Engineer: The target is a plasmid stabilization system protein from Verrucomicrobiota, possibly just one domain of it: MKRPAIFHPEAEEEFLAAVAYYAERSPSAAERFDAEIRRLVAQIETMPRRHGPWRHGTRRARARRFPFIVIFVERPTALRIMAVAHIKQHPDYWQERLA

The starting nanobody, numbered sequentially along its chain, is: EVQLVESGGGLVQPGGSLRLSCAASGRISSNGVMGWYRQAPGKGRELVAGISVFMGSTGYADSVKGRFTISRDNAKNTLYLQMNSLRPEDTAVYYCAFIVDVDFGDPDSLYTYWGQGTLVTVSS

Predicted starting complex, target first:
């Protein structure tokens, strides 16, 4: 059985904030962003190791047509989603979520 | 504090159907997974199906794929397991579980809340 993806609370907040940001500007963009992040999370749950390594032992999955990456780490019983990060954020801004 | 109460178990003939329910009290945080586990006599507890709280992603054990469906009613805070095409080997005590990651800094910080279980017997 595939391991579930579990969001860090701050990653959840980032995802919801990004959806809200797009919704204020274009409801269709918000729908596409939401769908794309959900697609990435499903891929992470199914094939986590197809996504390239990132910093501090994590991996990243790149969103299509949106300036976001999903940063995650593989654990024996779950995949932890550490960040839904805009590419302009500092590369390590989420690092404290590991501690 | 989360409390989980299962219902819907019983005796059913092979090929029959049952629907299990799990009523949750307390807060089901979005950083977790709800699931159904089962334990047959003399065997270990095994995962049957799970559903992530935040994303709603589902997963199933190979032995139940295509026959069982997990779903959740967020408004009622209730988890369901629809079991179709039941077989004698599905006989077990079924447990509802809520698995939450209590400390992302700790590599092994998953905590599981368990219900008391409901018995499913599949027999002629």
């Amino acid at each position: 059985m595939k391991r579930p993806a579990i969001f860090h609370p701050e990653a959840e907040e980032e995802f919801l904030a990004a959806v809200a940001y797009y919704a204020e500007r274009s409801p269709s963009a918000a729908e596409r962003f939401d769908a794309e992040i959900r697609r990435l999370v499903a891929q992470i749950e199914t094939m986590p190791r197809r996504h390239g390594p990132w910093r501090h032992g994590t991996r990243r999955a790149r969103a299509r047509r949106f300036p976001f990456i999903v940063i995650f780490v593989e654990r024996p019983t779950a995949l932890r989603i550490m960040a839904v990060a805009h590419i302009k954020q500092h590369p390590d801004y989420w690092q404290e979520r590991l501690a | 504090e989360v409390q989980l109460v299962e219902s819907g178990g019983g005796l059913v003939q092979p090929g029959g159907s049952l629907r299990l329910s799990c009523a949750a009290s307390g807060r089901i945080s979005s950083n977790g997974v709800m699931g159904w586990y089962r334990q047959a006599p003399g065997k270990g507890r095994e995962l049957v199906a799970g559903i992530s709280v935040f994303m709603g992603s589902t997963g199933y054990a190979d032995s139940v794929k295509g026959r069982f469906t997990i779903s959740r009613d967020n408004a009622k805070n209730t988890l369901y397991l629809q079991m179709n095409s039941l077989r004698p080997e599905d006989t077990a005590v079924y447990y509802c579980a809520f698995i939450v990651d209590v400390d992302f800094g700790d590599p092994d910080s998953l905590y599981t809340y368990w219900g008391q279980g409901t018995l499913v017997t599949v027999s002629s």

Analyst: All structures and binding effects here come from computational prediction, not measurement.

Engineer: What do Pro107→Val, Ser109→Asp and Leu110→Glu do in the binder's CDR3?

Analyst: Together they are predicted to diminish binding. Originally, Pro107 rests against target Arg75, Ser109 hydrogen-bonds to target Arg80, and Leu110 meets target Thr77. The candidate has no reliable placement, so acids near those arginines are apparently not enough.

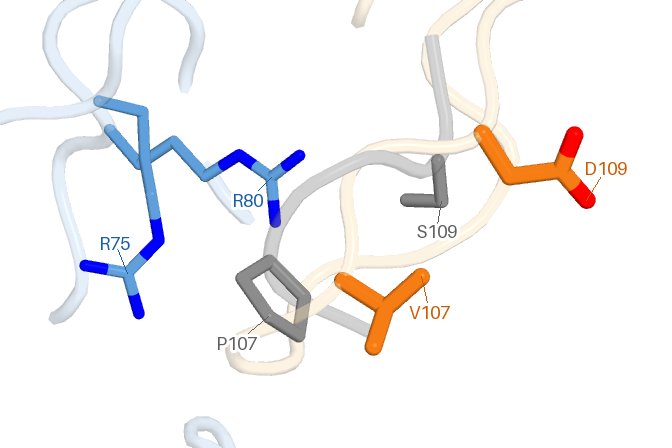
Pro107→Val and Ser109→Asp near target Arg75 and Arg80, with old side chains gray, new ones orange and target residues blue. Dashes in these pictures mark polar contacts in a single prediction; some don't hold up in repeat predictions, and the text doesn't count them.

Engineer: And Phe104→Val, Gly105→Trp and Pro107→Asp in the same loop?

Analyst: This set is expected to diminish binding. Phe104 lies against target Ile6, Phe7, His8, Arg80 and Met82, which valine may be too small to cover. The candidate's position is uncertain, though, and any of the three could be responsible.

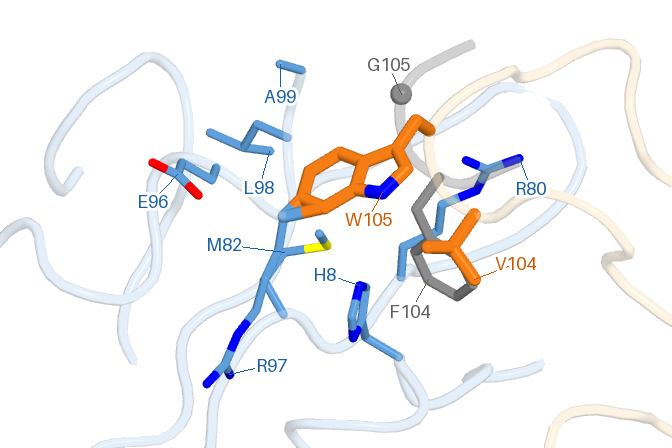
Phe104→Val and Gly105→Trp near target His8, Arg80, Met82 and Leu98.

Engineer: What about Phe54→Tyr and Ser57→Tyr in CDR2, with Asp108→Thr in CDR3?

Analyst: Predicted binding diminishes. Phe54 sits on target Phe7, Glu12, Phe15 and Leu16, while the other two positions only graze the target. No dependable arrangement emerges to show what the replacements do.

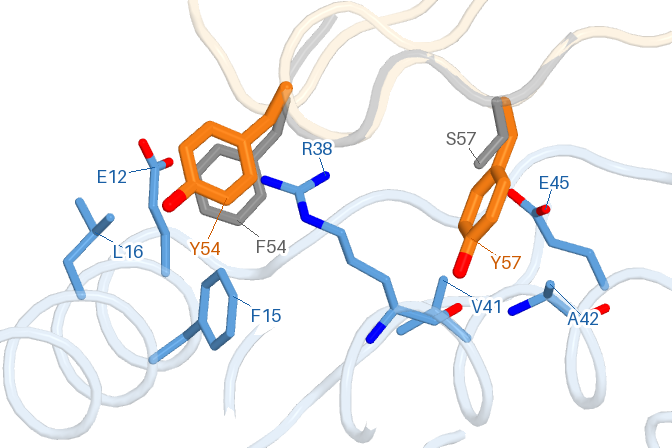
Phe54→Tyr and Ser57→Tyr, overlaid on the earlier pose, near target Glu12, Phe15, Leu16 and Arg38.

Engineer: Suppose Phe54→Tyr comes with Asp106→Pro in CDR3.

Analyst: The pair is predicted to diminish binding. Asp106 originally makes a backbone hydrogen bond to target Arg80, but the candidate cannot be placed with confidence. Tyrosine's hydroxyl might suit the largely oily patch poorly, although it never appears alone.

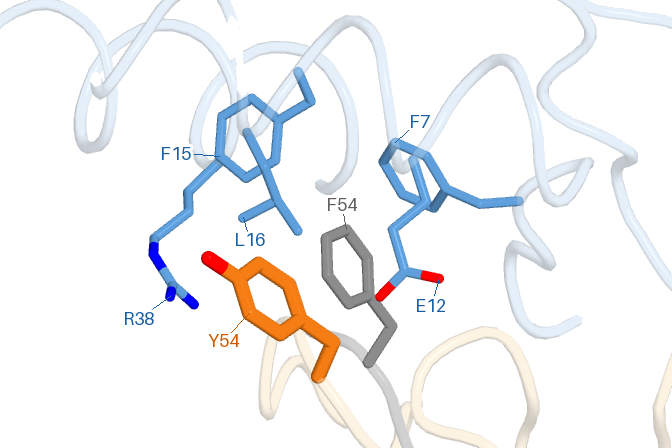
Phe54→Tyr near target Phe7, Glu12, Phe15 and Leu16.

Engineer: How does Ser52→Asn in CDR2 fare?

Analyst: It is predicted to boost binding and becomes the running best. Serine only brushes target Ala5, whereas asparagine hydrogen-bonds to that residue's backbone. The longer amide probably supplies the reach.

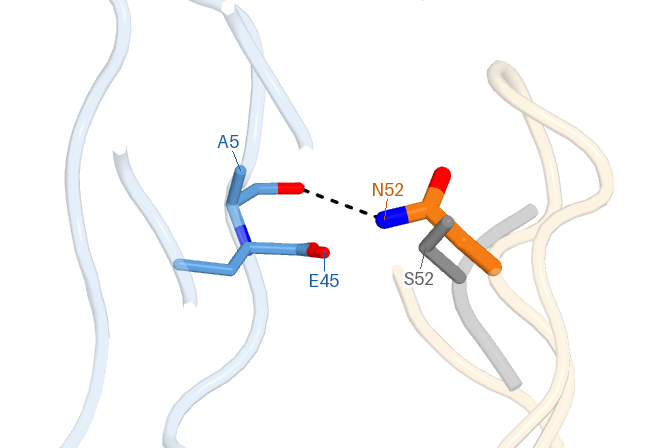
Ser52→Asn near target Ala5 and Glu45.

Engineer: On that background, what does Phe104→Trp do?

Analyst: The larger ring is expected to diminish binding. Both residues touch target Ile6, Phe7, His8, Pro9, Arg80 and Met82, and both keep a backbone hydrogen bond to Arg80. The contacts don't explain the drop.

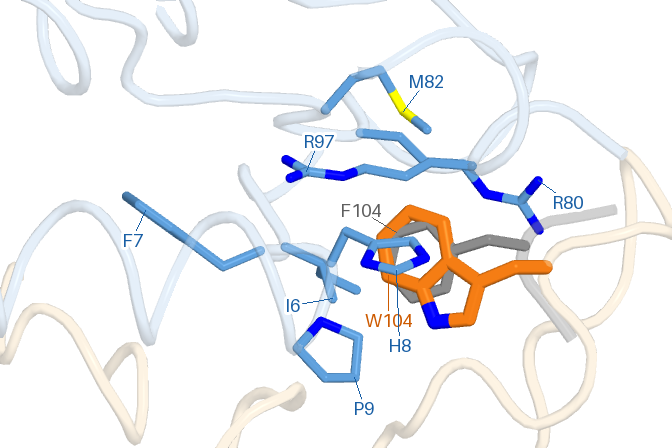
Phe104→Trp near target Ile6, His8, Pro9, Arg80 and Met82.

Engineer: What happens with Phe54→Lys, Met55→Leu and Ser57→Trp in CDR2?

Analyst: The trio is predicted to boost binding, making it the running best. Lys54 gives up phenylalanine's contacts with target Phe7 and Phe15, keeps Leu16 and forms a salt bridge with Glu12. Leu55 lies on target Phe7 and Phe15, releasing methionine's hold on Arg38 and Val41. Where serine barely reached target Glu45, Trp57 spreads over the target's Phe7, Phe15, Ile37, Arg38 and Val41.

The binder also shifts. Its framework Leu47 gains target Lys2 and Arg3, while Ser30 and Asn52 lose their hydrogen bonds. A broad ring on the hydrophobic patch with a positive charge at its acidic edge plausibly fits better, but no single substitution can take the credit.

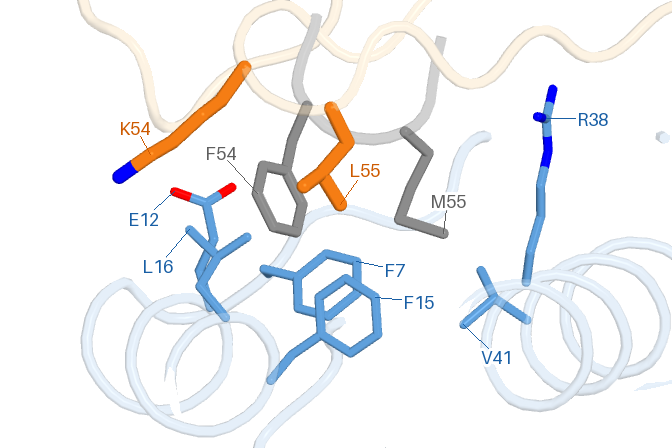
Met55→Leu and Phe54→Lys near target Phe7, Glu12, Phe15 and Leu16.

Engineer: What about Gly56→Arg in CDR2 with Asp108→Gly in CDR3?

Analyst: Modelled binding diminishes. Gly56 skims target Arg38, and Asp108 now has a salt bridge with target Arg75. Neither replacement holds a lasting contact, and binder Leu110 leaves target Ile6 and Arg80. Either the lost charge pair or the lost glycine could matter.

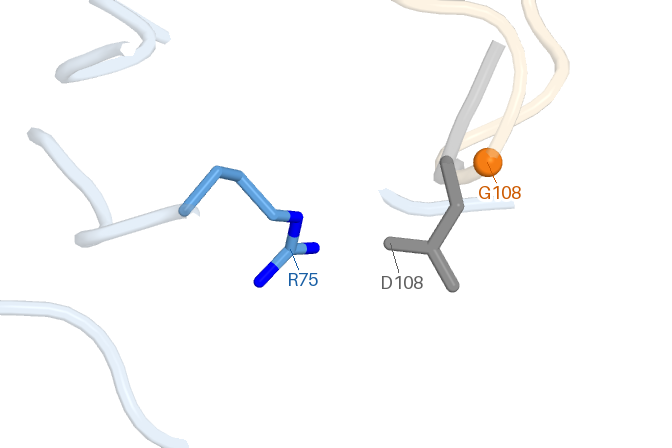
Asp108→Gly near target Arg75.

Engineer: And Asn31→Asp in CDR1 with Gly105→Trp?

Analyst: They are predicted to diminish binding sharply. Asn31 lightly touches target Ile6, Phe7 and Pro9, and Gly105 grazes target Ala99. The candidate finds no trustworthy pose. Tryptophan may crowd the loop, but both candidates containing Trp105 carry other changes.

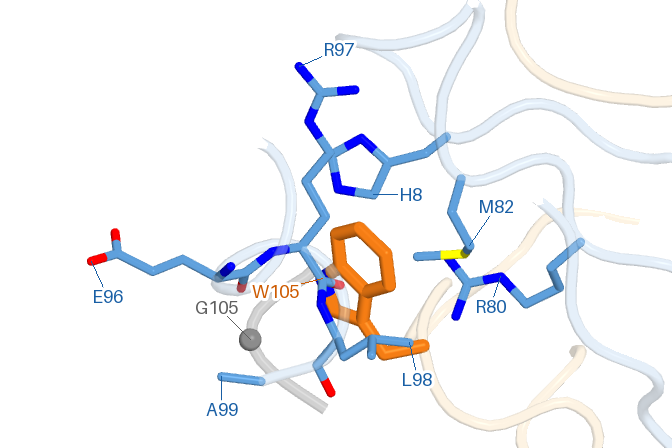
Gly105→Trp, overlaid on the earlier pose, near target Arg80, Arg97, Leu98 and Ala99.

Engineer: How about Val33→Ile in CDR1 with Asp108→Trp?

Analyst: That combination is expected to diminish binding greatly. Val33 fits against target Pro4 and Ile6, and Asp108 pairs with target Arg75. The substitutions add bulk at both sites and remove a charge, but without a credible pose their effects cannot be separated.

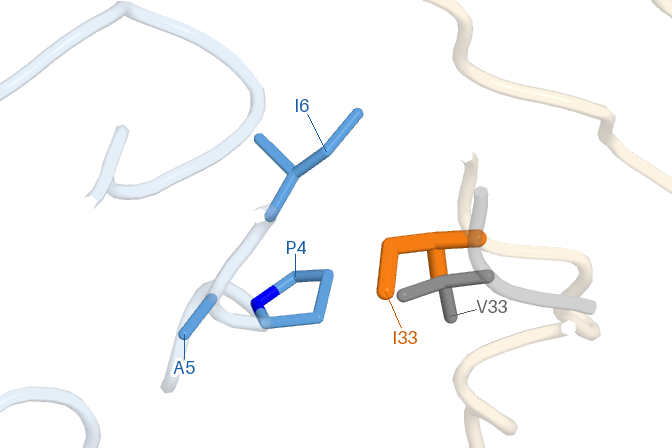
Val33→Ile near target Pro4, Ala5 and Ile6.

Engineer: What do Asp101→Glu and Leu110→Ile do in CDR3?

Analyst: Predicted binding stays about level, and the running best stands. Glu101 preserves aspartate's salt bridge with target Arg80, while Ile110 trades target Ile6 and Arg80 for Arg75. Keeping the charge and the hydrophobic character seems sufficient.

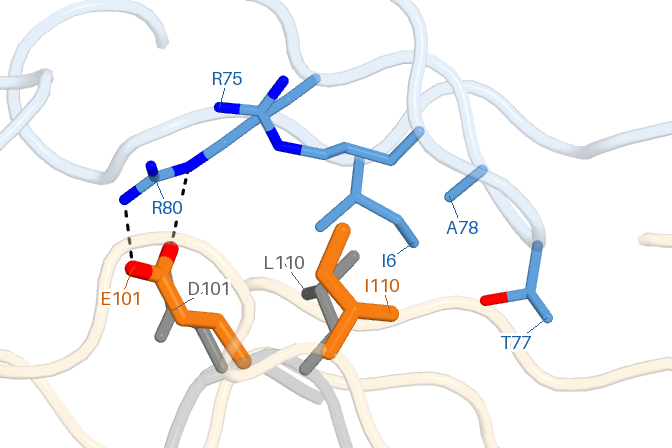
Leu110→Ile and Asp101→Glu near target Ile6, Arg75 and Arg80.

Engineer: And Ile99→Trp, at the base of CDR3?

Analyst: It is predicted to diminish binding severely. Isoleucine contacts target Pro4 and Ile6, but tryptophan keeps only Pro4. The salt bridge from binder Asp108 to target Arg75 also disappears, and new contacts elsewhere don't compensate. The site probably needs a compact hydrophobic side chain.

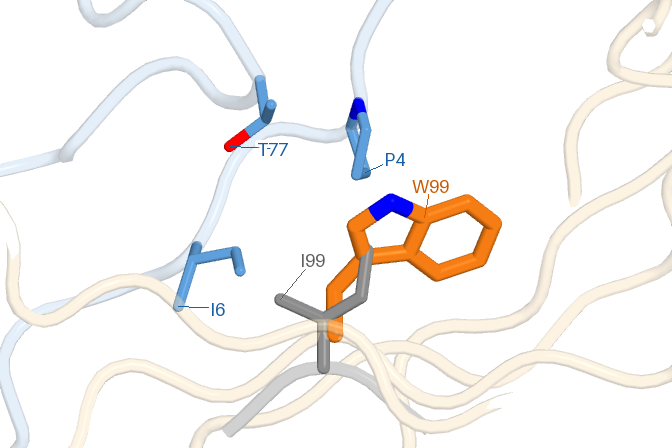
Ile99→Trp near target Pro4, Ile6 and Thr77.

Engineer: What does Leu55→Thr do?

Analyst: Expected binding diminishes steeply. Leucine sits against the rings of target Phe7 and Phe15, whereas threonine merely brushes target Glu12. Binder Leu110 also loses target Ile6. A short, polar side chain likely leaves those rings poorly covered.

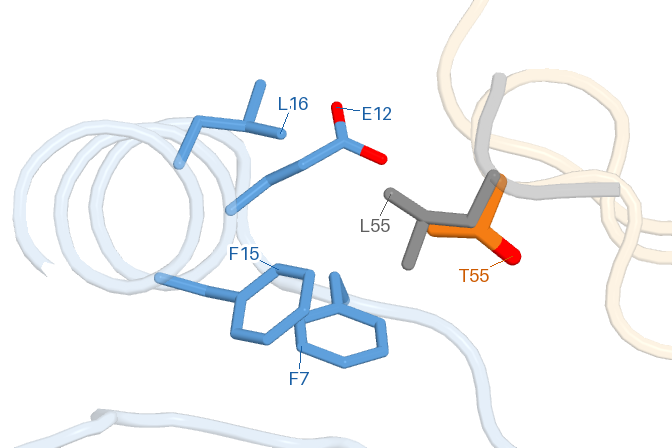
Leu55→Thr near target Phe7, Glu12, Phe15 and Leu16.

Engineer: How does Leu110→Val compare?

Analyst: It is predicted to leave binding essentially unchanged, so leucine stays. Valine touches target Ala78 in place of Ile6 and Arg80. Binder Phe104 picks up target Phe7 and His8, while Asp108 loses its salt bridge. Gains and losses seem to balance, suggesting that this bridge is dispensable in some arrangements.

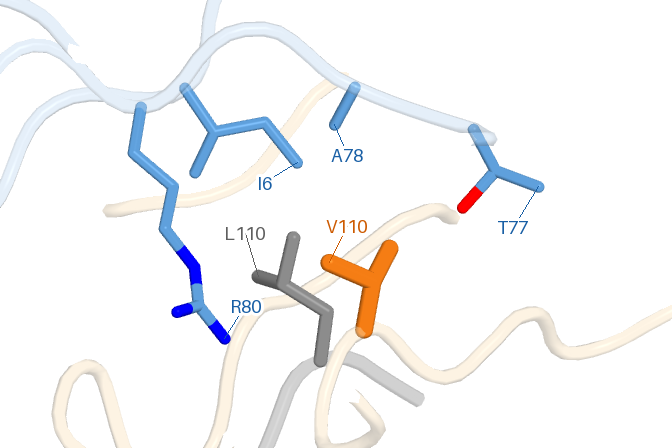
Leu110→Val near target Ile6, Ala78 and Arg80.

Engineer: What about Asp106→Pro by itself?

Analyst: Here it is predicted to boost binding, and it joins the running best. Aspartate hardly reaches target Arg80 and Ala99, while proline rests on Ala99 and makes a backbone hydrogen bond to Arg80. Its ring may hold the loop in a suitable shape. The earlier loss with this proline could reflect the accompanying Tyr54 or the different pose at that stage.

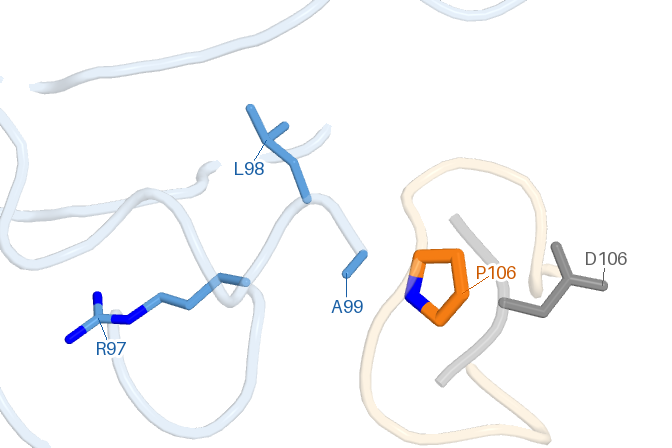
Asp106→Pro near target Arg97, Leu98 and Ala99.

Engineer: And Gly56→Thr?

Analyst: The prediction is that it diminishes binding. Glycine's light touch on target Arg38 gives way to no stable contact, although CDR3 gains contacts with target Arg75, Ala78 and Arg80. Since Arg56 also appears in a losing candidate, CDR2 may need a backbone shape that glycine adopts most easily.

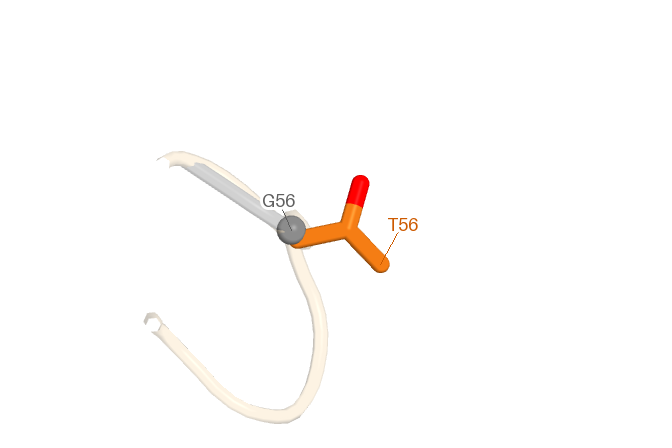
Gly56→Thr, with no target residue close enough to be drawn.

Engineer: What happens with Ile99→Arg?

Analyst: Arginine is predicted to diminish binding drastically. Isoleucine's fit against target Pro4 and Ile6 is replaced by no reliable pose at all. A long, charged side chain presumably suits this nonpolar spot poorly, consistent with the preference for compactness that tryptophan suggests.

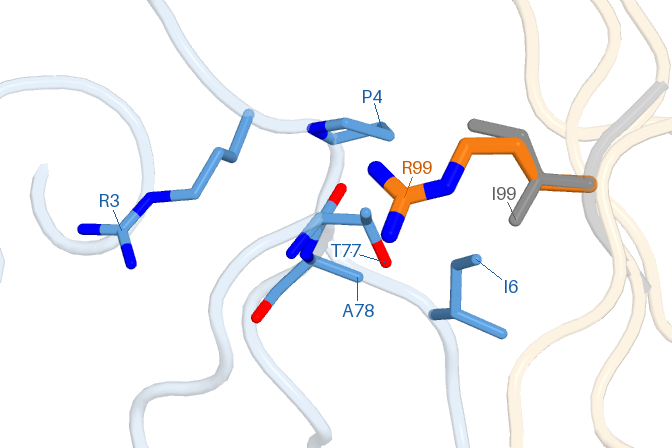
Ile99→Arg, overlaid on the earlier pose, near target Arg3, Pro4 and Ile6.

Engineer: What about Ser30→Asn in CDR1 with Gly50→Thr in CDR2?

Analyst: These are predicted to boost binding and are kept. Position 30 only skims target Glu12 either way, and position 50 moves its faint contact from target Met1 to Pro4. Binder Asp101 gains target Pro9, while Val33 and Ile99 lose target Pro4. These small changes offer no clear explanation.

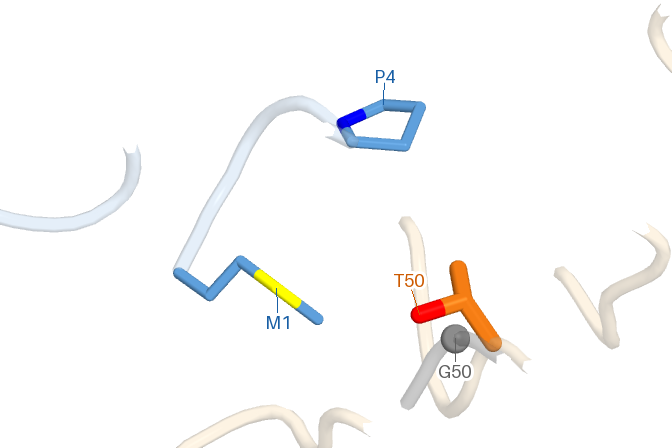
Gly50→Thr near target Met1 and Pro4.

Engineer: Which design comes out best overall?

Analyst: That last candidate, which carries Ser30→Asn, Gly50→Thr, Ser52→Asn, Phe54→Lys, Met55→Leu, Ser57→Trp and Asp106→Pro. It is predicted to bind far better than the start, and its interface is modelled with confidence.

Its sequence is: EVQLVESGGGLVQPGGSLRLSCAASGRISNNGVMGWYRQAPGKGRELVATINVKLGWTGYADSVKGRFTISRDNAKNTLYLQMNSLRPEDTAVYYCAFIVDVDFGPPDSLYTYWGQGTLVTVSS

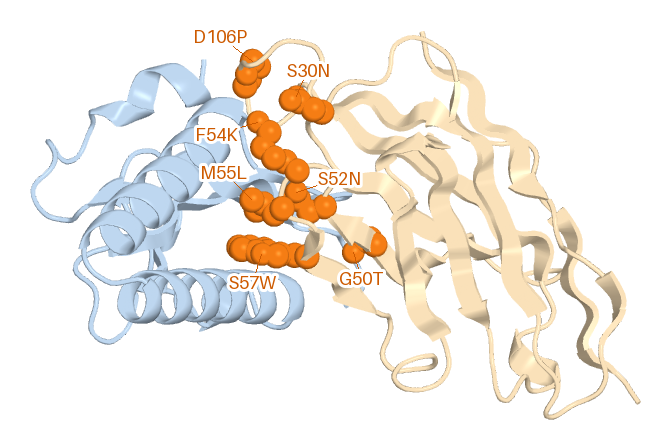
The whole final complex, with the target pale blue, the binder pale orange and side chains that differ from the start as orange spheres.

Engineer: So what does this target want from a binder?

Analyst: The predictions favor hydrophobic cover for target Phe7, Phe15, Leu16, Ile37 and Val41, supplied by leucine at binder position 55 and tryptophan at 57, with Lys54 pairing with target Glu12 alongside. Target Ile6 suits compact nonpolar residues, namely binder Val33 and Ile99, with Leu47 against the nearby chain end.

In CDR3, they favor an acid at 101 for target Arg80 and, less strictly, at 108 for target Arg75. Phe104 lies on target Pro9, Pro106 meets target Ala99, and Pro107 nestles among target Val73, Arg75, Arg80, Met82 and Leu98. Position 110 accepts leucine, isoleucine or valine.

They argue against bulk or positive charge at binder position 99, a short polar residue at 55, tryptophan at 104 and replacing Gly56. Tyr54 and Trp105 also look unpromising, though that evidence comes only from combined substitutions.